The binding site on LolA, a cell envelope biogenesis protein from Arcobacteraceae, posed a mixed chemical problem: aromatic and aliphatic side chains on its strands lay among lysines, glutamates and other polar groups. A binder had to cover nonpolar surface without leaving buried charges unpaired.

Target sequence: MVYKMLLQVAFLLVVGAQANIFDNIKTFQANFIQTIQNSSDKTIVYKGEVFIKGNARILWQYKKPIIKNVYINNSYAIVDEPELEQAIYTKLHQEVDILDIIKNAKEISPTLYRTTLYEIQYDIHVKQNQIESINYQDELENQVSIAFSNIKENLILPNDLFEFYPPTSYDIIRK

Starting minibinder, 66 residues: MKRFFDDFINFGIFNFFPYFEDEEDYDYYMDLIDELRKSKGDPEKVAEIKDKINKFERYLERLARR

The two are predicted to dock like this:
């Protein structure tokens, strides 16, 4: 009797000790709307699609109002500006793995996770066990919101998606 | 403090556009983009407008660093 109750309690504890809702995300693909509100309440909106793969690979495809493709890896970013036929190559001072950062965020409530990275606090809002939005205030006091839709987790994303090969017509800027 | 191309961490990991202090700077930037789009097929105009965009982006970078 006592051992049976202890086994039931241990089983419930195992069930209740589930992994973080982000632990099984290996790839992430979504449409996004990014809203930037400055301290004078002026709002700028960007729209696009984001692709994230393990080993710190990110592609941000900005589609409106400006076309821009941002390739990020561990220590390197490429900003592709097709309308200018121009690409900007820059080094990142610190390596960033977005999936690992999200996976290490602390649960504040069932709908809110929080992490601090390089002195900026990021709020990750969750709905139905999926990321709904990411919100933060930057060091210039802009309020930034990134809202996700059409979320697809764990699709196979080919490595070539995250590689940029500039056309010969491009101007290459190295910073 | 670099804001756009050298260290996006200072603006958060999700900011890849120039800092716009006011609406006039954003409107001017978008006007240059629109003019670029209207100039497709005219290489001399495209080069001129591209130079203006690049110079304005450097101006915006200086504003962000002050």
């Amino acid at each position: 009797m006592v051992y049976k109750m202890l086994l039931q309690v241990a089983f419930l504890l195992v069930v209740g000790a589930q992994a973080n809702i982000f632990d099984n995300i290996k790839t992430f693909q979504a449409n996004f709307i990014q809203t930037i509100q400055n301290s004078s309440d002026k709002t700028i909106v960007y729209k696009g699609e984001v692709f994230i793969k393990g080993n710190a690979r990110i592609l941000w495809q900005y589609k409106k109002p400006i076309i821009k493709n941002v390739y990020i890896n561990n220590s390197y970013a490429i900003v592709d500006e097709p309308e200018l036929e121009q690409a900007i190559y820059t080094k990142l001072h610190q390596e960033v793995d977005i999936l690992d950062i999200i996976k290490n965020a602390k649960e504040i409530s069932p709908t809110l996770y929080r992490t601090t990275l390089y002195e900026i606090q990021y709020d990750i809002h969750v709905k139905q066990n999926q990321i709904e939005s990411i919100n933060y205030q930057d060091e210039l006091e802009n309020q930034v919101s990134i809202a996700f839709s059409n979320i697809k987790e764990n699709l196979i994303l080919p490595n070539d998606l995250f590689e940029f090969y500039p056309p010969t017509s491009y101007d290459i800027i190295r910073k | 403090m670099k804001r756009f191309f050298d260290d996006f961490i200072n603006f958060g990991i999700f900011n890849f556009f120039p800092y716009f202090e006011d609406e006039e700077d954003y409107d001017y930037y978008m006007d240059l983009i629109d003019e670029l789009r209207k100039s497709k097929g005219d290489p001399e105009k495209v080069a001129e407008i591209k130079d203006k965009i690049n110079k304005f982006e450097r101006y915006l970078e200086r504003l962000a660093r002050r």

Every verdict on binding came from a predicted interface, so structures and outcomes alike were computed rather than measured. Each step made replacements in the working design, the best binder up to that point, which at first met the target through a long N-terminal loop and two helices.

In the first step, our model estimated that Phe16→Leu, Tyr19→Leu and Leu36→His together greatly diminished binding. In the binder's loop, Leu16 kept target Trp60, Tyr62 and Val70 but lost Ile72 and a backbone hydrogen bond to Lys68, while Leu19 added target Asp138 to Leu140. In helix 1, His36 lost target Glu83. The pose shifted, and no single replacement could be blamed.

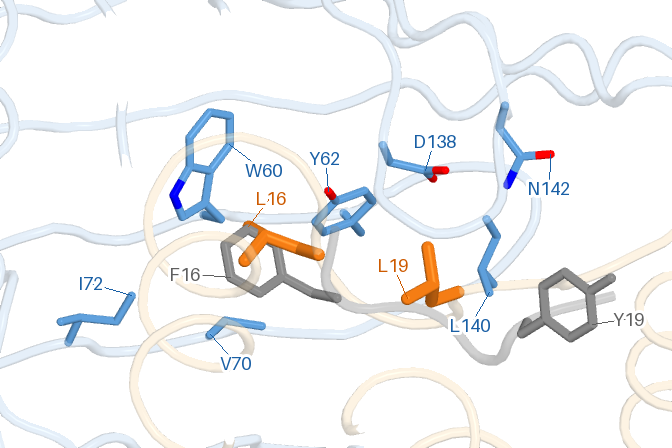
Phe16→Leu and Tyr19→Leu near target Trp60, Tyr62, Val70 and Leu140, with old side chains gray, new ones orange and target residues blue. These views use one predicted model apiece and draw its polar contacts as dashes; the description keeps to bonds found in a majority of the models.

Ile9→Glu, when placed in the working design, left predicted binding about where it was. This loop isoleucine had no steady partner, and the glutamate only grazed target His93, Tyr118, Ile120 and Glu139. The position was probably exposed enough to tolerate a charge. The replacement was not kept.

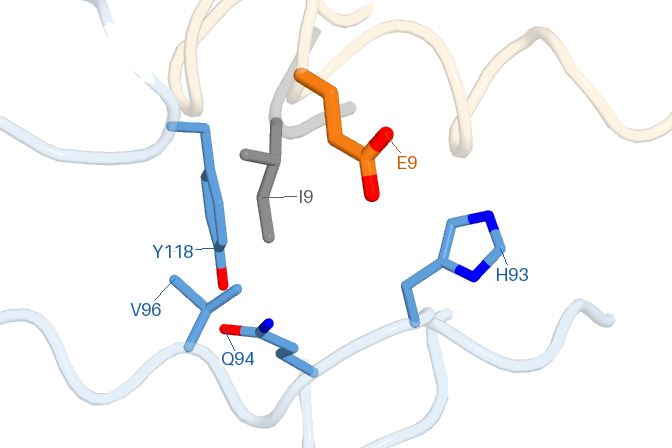
Ile9→Glu beside target His93, Gln94, Val96 and Tyr118.

The next step combined Ile9→Val, Leu36→Glu and Arg37→Ser, and predicted binding worsened sharply. No reliable pose emerged, so the new contacts were unknown. In helix 1, Leu36 had rested against target Glu83 and Leu84, and Arg37 had formed a salt bridge with that glutamate. Removing a positive charge and adding a negative one there plausibly caused repulsion.

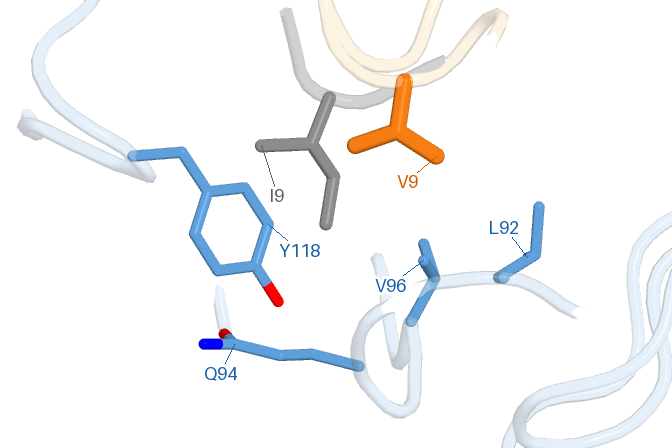
Ile9→Val with target Leu92, Gln94, Val96 and Tyr118.

With Phe16→Ala in place, modelled binding was weaker than for the working design. The ring had lain against Trp60, Tyr62, Val70 and Ile72 on the target's strands, whereas alanine merely brushed target Lys68. Binder Phe17 also lost target Tyr62. A methyl group was presumably too small to cover this hydrophobic patch.

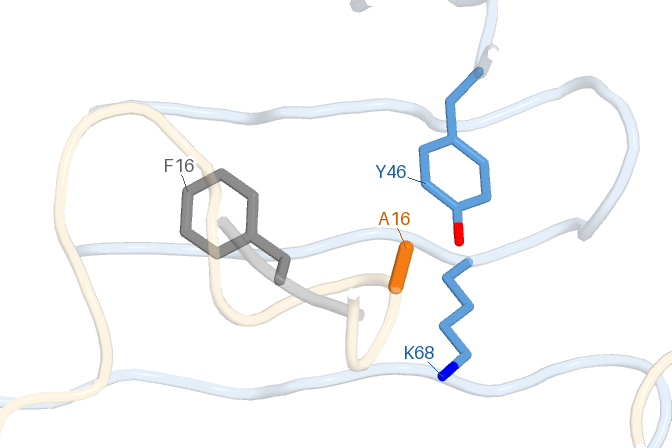
Phe16→Ala near target Tyr46 and Lys68, with the old binder laid onto the new pose.

Predicted affinity following Glu57→Lys was roughly maintained. In helix 2, the replacement turned a like-charge approach to target Glu81 into a salt bridge and added a hydrogen bond to target Gln86. Other changes may have offset this, since binder Lys50 traded target Asp171 for Glu85 and binder Leu36 left target Leu84. The working design kept Glu57.

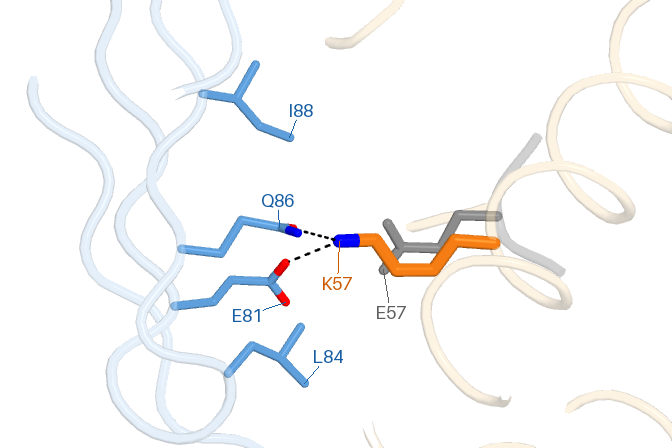
Glu57→Lys with target Glu81, Leu84, Gln86 and Ile88.

For Phe11→Tyr, Phe17→Met and Lys50→Leu, computed affinity was severely compromised. In the loop, Tyr11 lost target Leu140 and Met17 lost target Ile66. In helix 2, Leu50 still touched target Leu84 but could supply neither the lysine's hydrogen bond to that backbone nor its salt bridge with target Asp171. Any of these losses could have contributed.

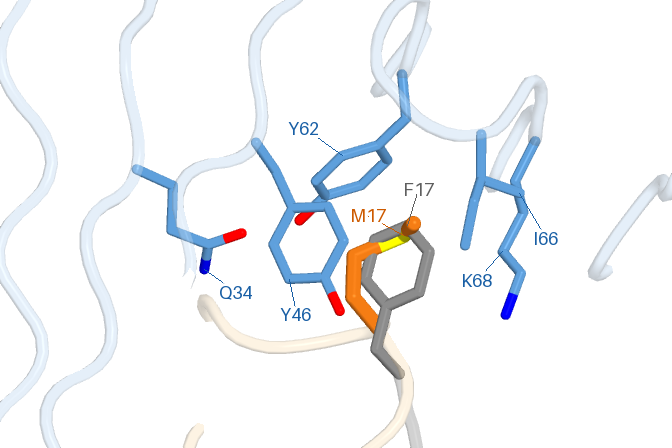
Phe17→Met among target Tyr46, Tyr62, Ile66 and Lys68.

Our model estimated that Arg37→Lys greatly diminished binding. Lysine preserved the salt bridge with target Glu83 but lost the hydrogen bond to the backbone of target Pro65. Charge alone thus seemed insufficient, perhaps because arginine's branched guanidinium group could hold both partners at once.

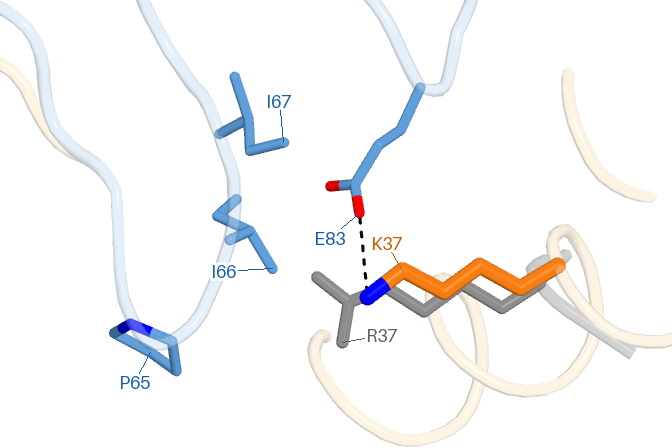
Arg37→Lys beside target Pro65, Ile66 and Glu83.

Gly12→Trp, placed in the working design, shifted predicted binding unfavorably. The loop glycine had sat lightly against target Ile120, Tyr122 and Tyr136, and tryptophan found no stable partner. The pose moved, and binder Ile13 lost target Leu117 and its backbone hydrogen bond to target Tyr122. The loop may have needed glycine's small size or flexibility.

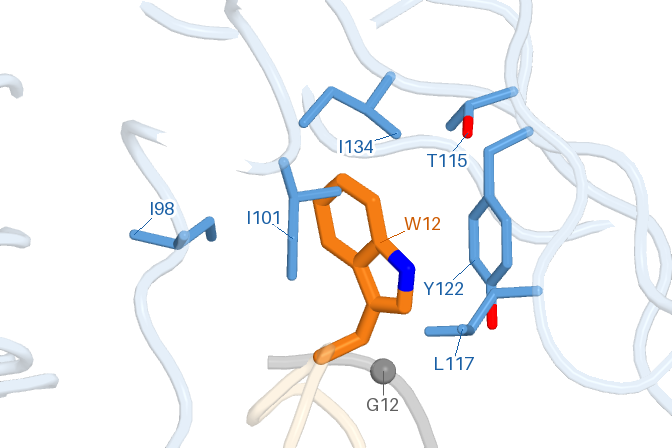
Gly12→Trp near target Ile98, Leu117 and Tyr122, with the old binder laid onto the new pose.

When Ile13→Trp, Glu21→Gln and Asn54→Tyr were tested together, predicted binding worsened. Binder Ile13 had fitted against target Ile98, Leu117 and Tyr122, but tryptophan, possibly too bulky, made no lasting contact in the shifted pose. Binder Gln21 lost the backbone hydrogen bond to target Asn38, and Tyr54 in helix 2 exchanged a hydrogen bond to target Gln86 for contact with target Ile173.

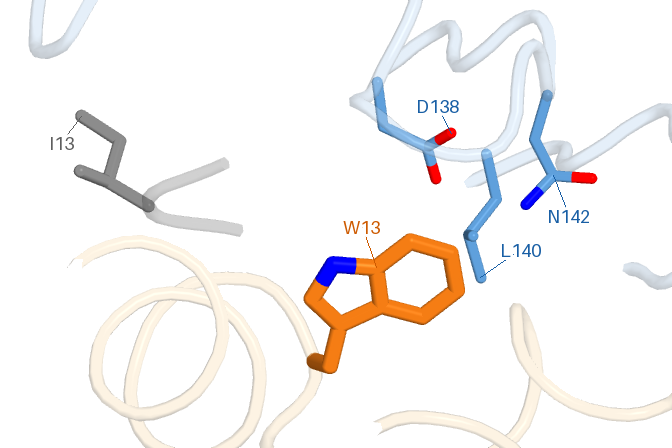
Ile13→Trp near target Asp138, Leu140 and Asn142, with the old binder laid onto the new pose.

With Phe8→Tyr, Gly12→Leu and Asn15→Arg in the loop, modelled binding was far weaker than for the working design. Binder position 8 remained without a steady partner, while Leu12 reached target Val70 in a shifted pose. Binder Arg15 lay near target Lys68 and Lys175, where repulsion was likely. As with tryptophan at position 12, binder Phe11 and Ile13 lost contacts.

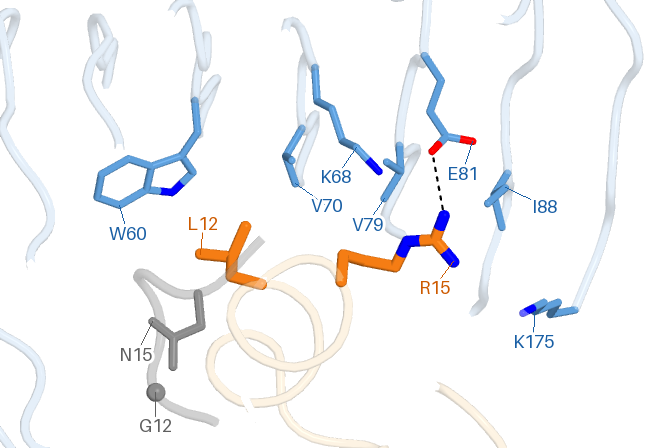
Asn15→Arg and Gly12→Leu near target Lys68, Val70 and Lys175, with the old binder laid onto the new pose.

Predicted affinity following Met30→Asp decreased steeply. This helix 1 methionine had covered Pro65 and Ile66 in a target loop, whereas aspartate hardly reached the proline. A short carboxylate, costly to strip of water, probably suited that nonpolar surface poorly.

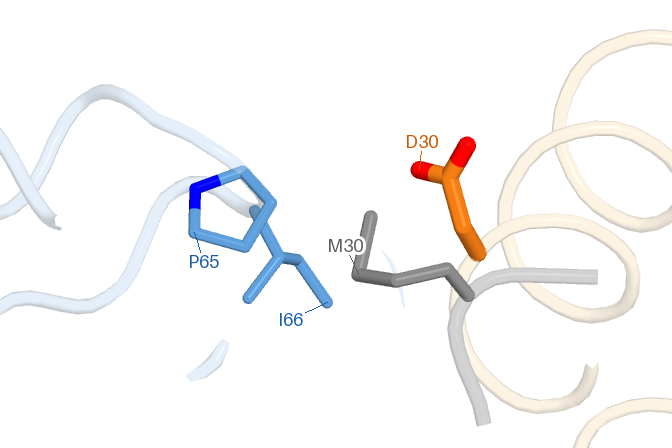
Met30→Asp beside target Pro65 and Ile66.

For Phe16→Leu alone, computed affinity was compromised. The pose shifted, and leucine lay against target Tyr46 and Tyr62, giving up Trp60, Val70 and Ile72. Together with the alanine result, this suggested that the patch preferred a broad aromatic ring to smaller nonpolar groups. The starting sequence remained the working design.

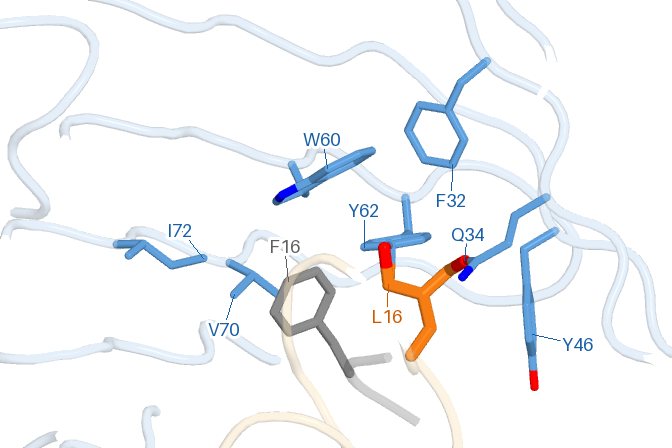
Phe16→Leu among target Tyr46, Trp60, Tyr62, Val70 and Ile72.

Our model estimated that Ile33→Tyr boosted binding, and it entered the working design. From helix 1, isoleucine had scarcely reached target Ile66 and Glu83, while tyrosine settled against both. Its longer ring and polar tip plausibly filled a gap between nonpolar and charged neighbors. In the loop, binder Phe5 also gained target Thr90, and binder Phe8 gained target Val96 and Tyr118.

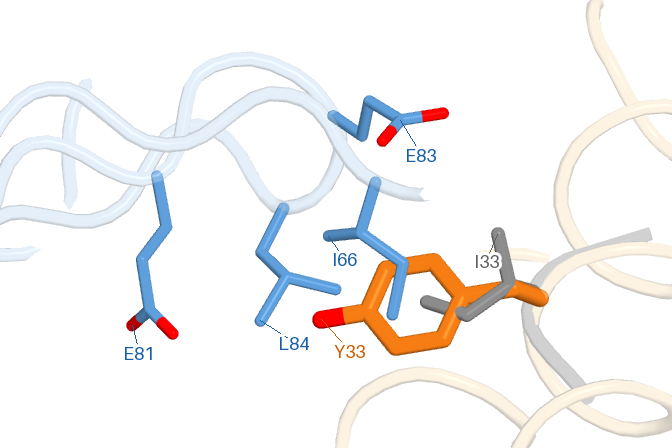
Ile33→Tyr with target Ile66, Glu81, Glu83 and Leu84.

Phe14→Tyr, Phe17→Ile and Lys50→Arg, placed in this new working design, shifted predicted binding unfavorably. Binder Phe14 had nestled among target Trp60, Tyr122, Ile134, Tyr136 and Ile146, but in the altered pose tyrosine only skimmed Tyr136. Burying a hydroxyl may have been costly, although this was not isolated: binder Ile17 also lost target Ile66, and Arg50 paired with target Glu85 instead of Asp171.

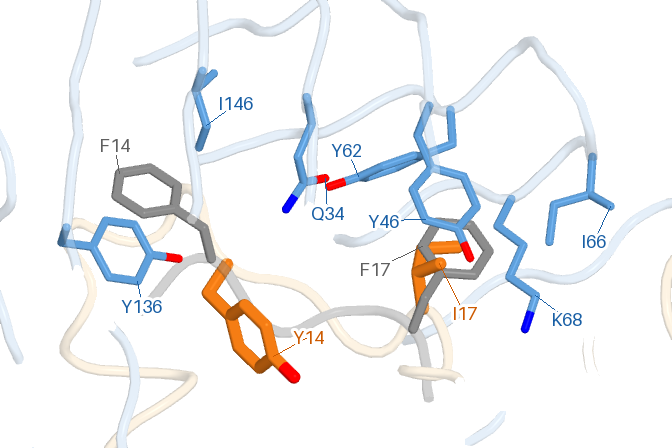
Phe14→Tyr and Phe17→Ile near target Tyr46, Tyr62, Ile66, Tyr136 and Ile146.

The next step combined Phe5→Tyr, Ile9→Glu and Asn10→Lys, and predicted binding improved, so all three loop replacements were carried forward. Binder Tyr5 kept target Val79 and Thr90 and exchanged Leu92 for Ile88, while binder Glu9 leaned on target Tyr118. Binder Lys10 retained the backbone-to-backbone hydrogen bond with target Glu139, adding a salt bridge to it and contact with target Leu140. That charge pair was a plausible contributor, but it was never tested alone.

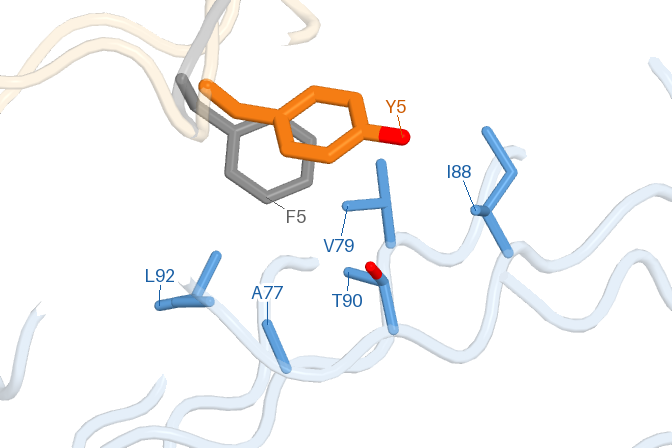
Phe5→Tyr beside target Val79, Ile88, Thr90 and Leu92.

With Phe8→Met, Phe14→Trp and Phe17→Met in place, modelled binding was weaker than for the working design. Binder Trp14 kept target Trp60 and Ile146 but lost Ile98, Tyr122, Ile134 and Tyr136, suggesting that the larger ring fitted poorly. Binder Met8 lost target Gln94, Met17 kept its predecessor's partners, and binder Asp6 lost its hydrogen bonds to target His93.

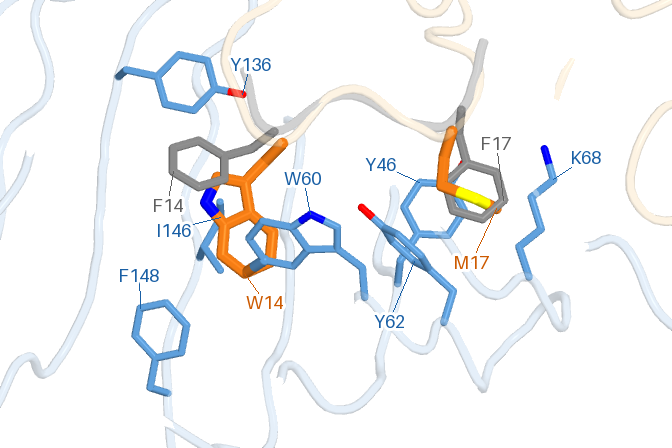
Phe14→Trp and Phe17→Met among target Tyr46, Trp60, Tyr62, Tyr136 and Ile146.

Predicted affinity following Phe11→Tyr, Glu21→Pro and Tyr33→Met decreased. All three positions kept their partners, including target Ile66, Glu83 and Leu84 for binder Met33, so the contacts did not explain the result.

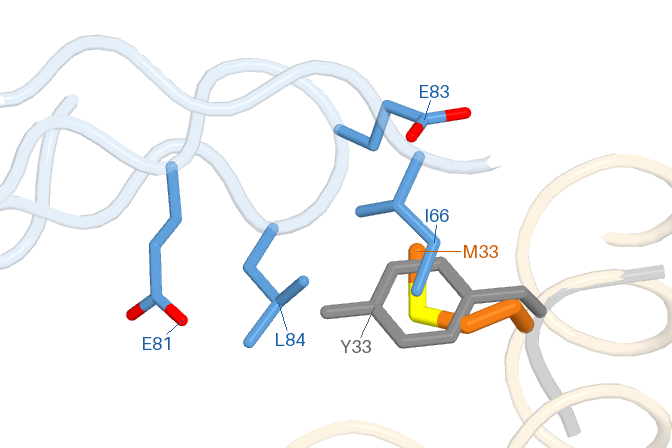
Tyr33→Met with target Ile66, Glu81, Glu83 and Leu84.

The best design overall carried Phe5→Tyr, Ile9→Glu, Asn10→Lys and Ile33→Tyr. It was predicted to bind far better than the start, through a confidently modelled interface.

Final sequence: MKRFYDDFEKFGIFNFFPYFEDEEDYDYYMDLYDELRKSKGDPEKVAEIKDKINKFERYLERLARR

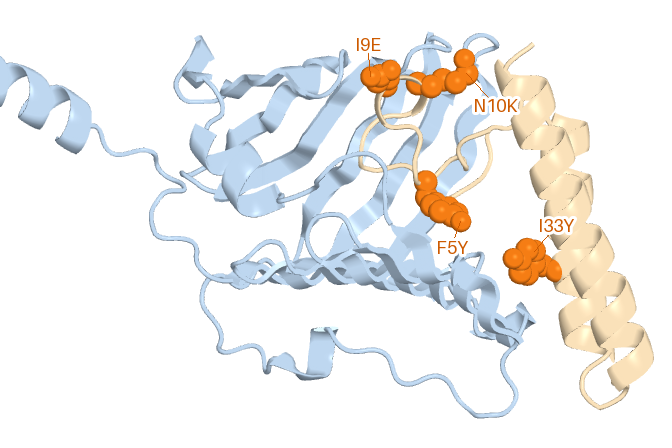
The whole final complex, with the target pale blue, the binder pale orange and side chains that differ from the start as orange spheres.

The predictions favored a binder whose loop laid phenylalanines at positions 14 and 16 on the hydrophobic strands around target Trp60, with glycine at 12. The evidence was direct for binder Phe16 and Gly12, whereas support for Ile13, Phe14 and Phe17 came only from combined replacements. Binder Tyr5, Glu9 and Lys10 were favored as a set, with the lysine facing target Glu139. In helix 1, the preferred side chains were nonpolar Met30 over target Pro65 and Ile66, aromatic Tyr33 against target Ile66 and Glu83, and Arg37 linking target Glu83 to the Pro65 backbone.

The predictions argued against smaller aliphatic residues at binder position 16, bulk at 12, aspartate at 30 and even the conservative lysine at 37. Less certainly, they disfavored larger side chains at 13 and 14, a positive charge at 15 and an acid at 36.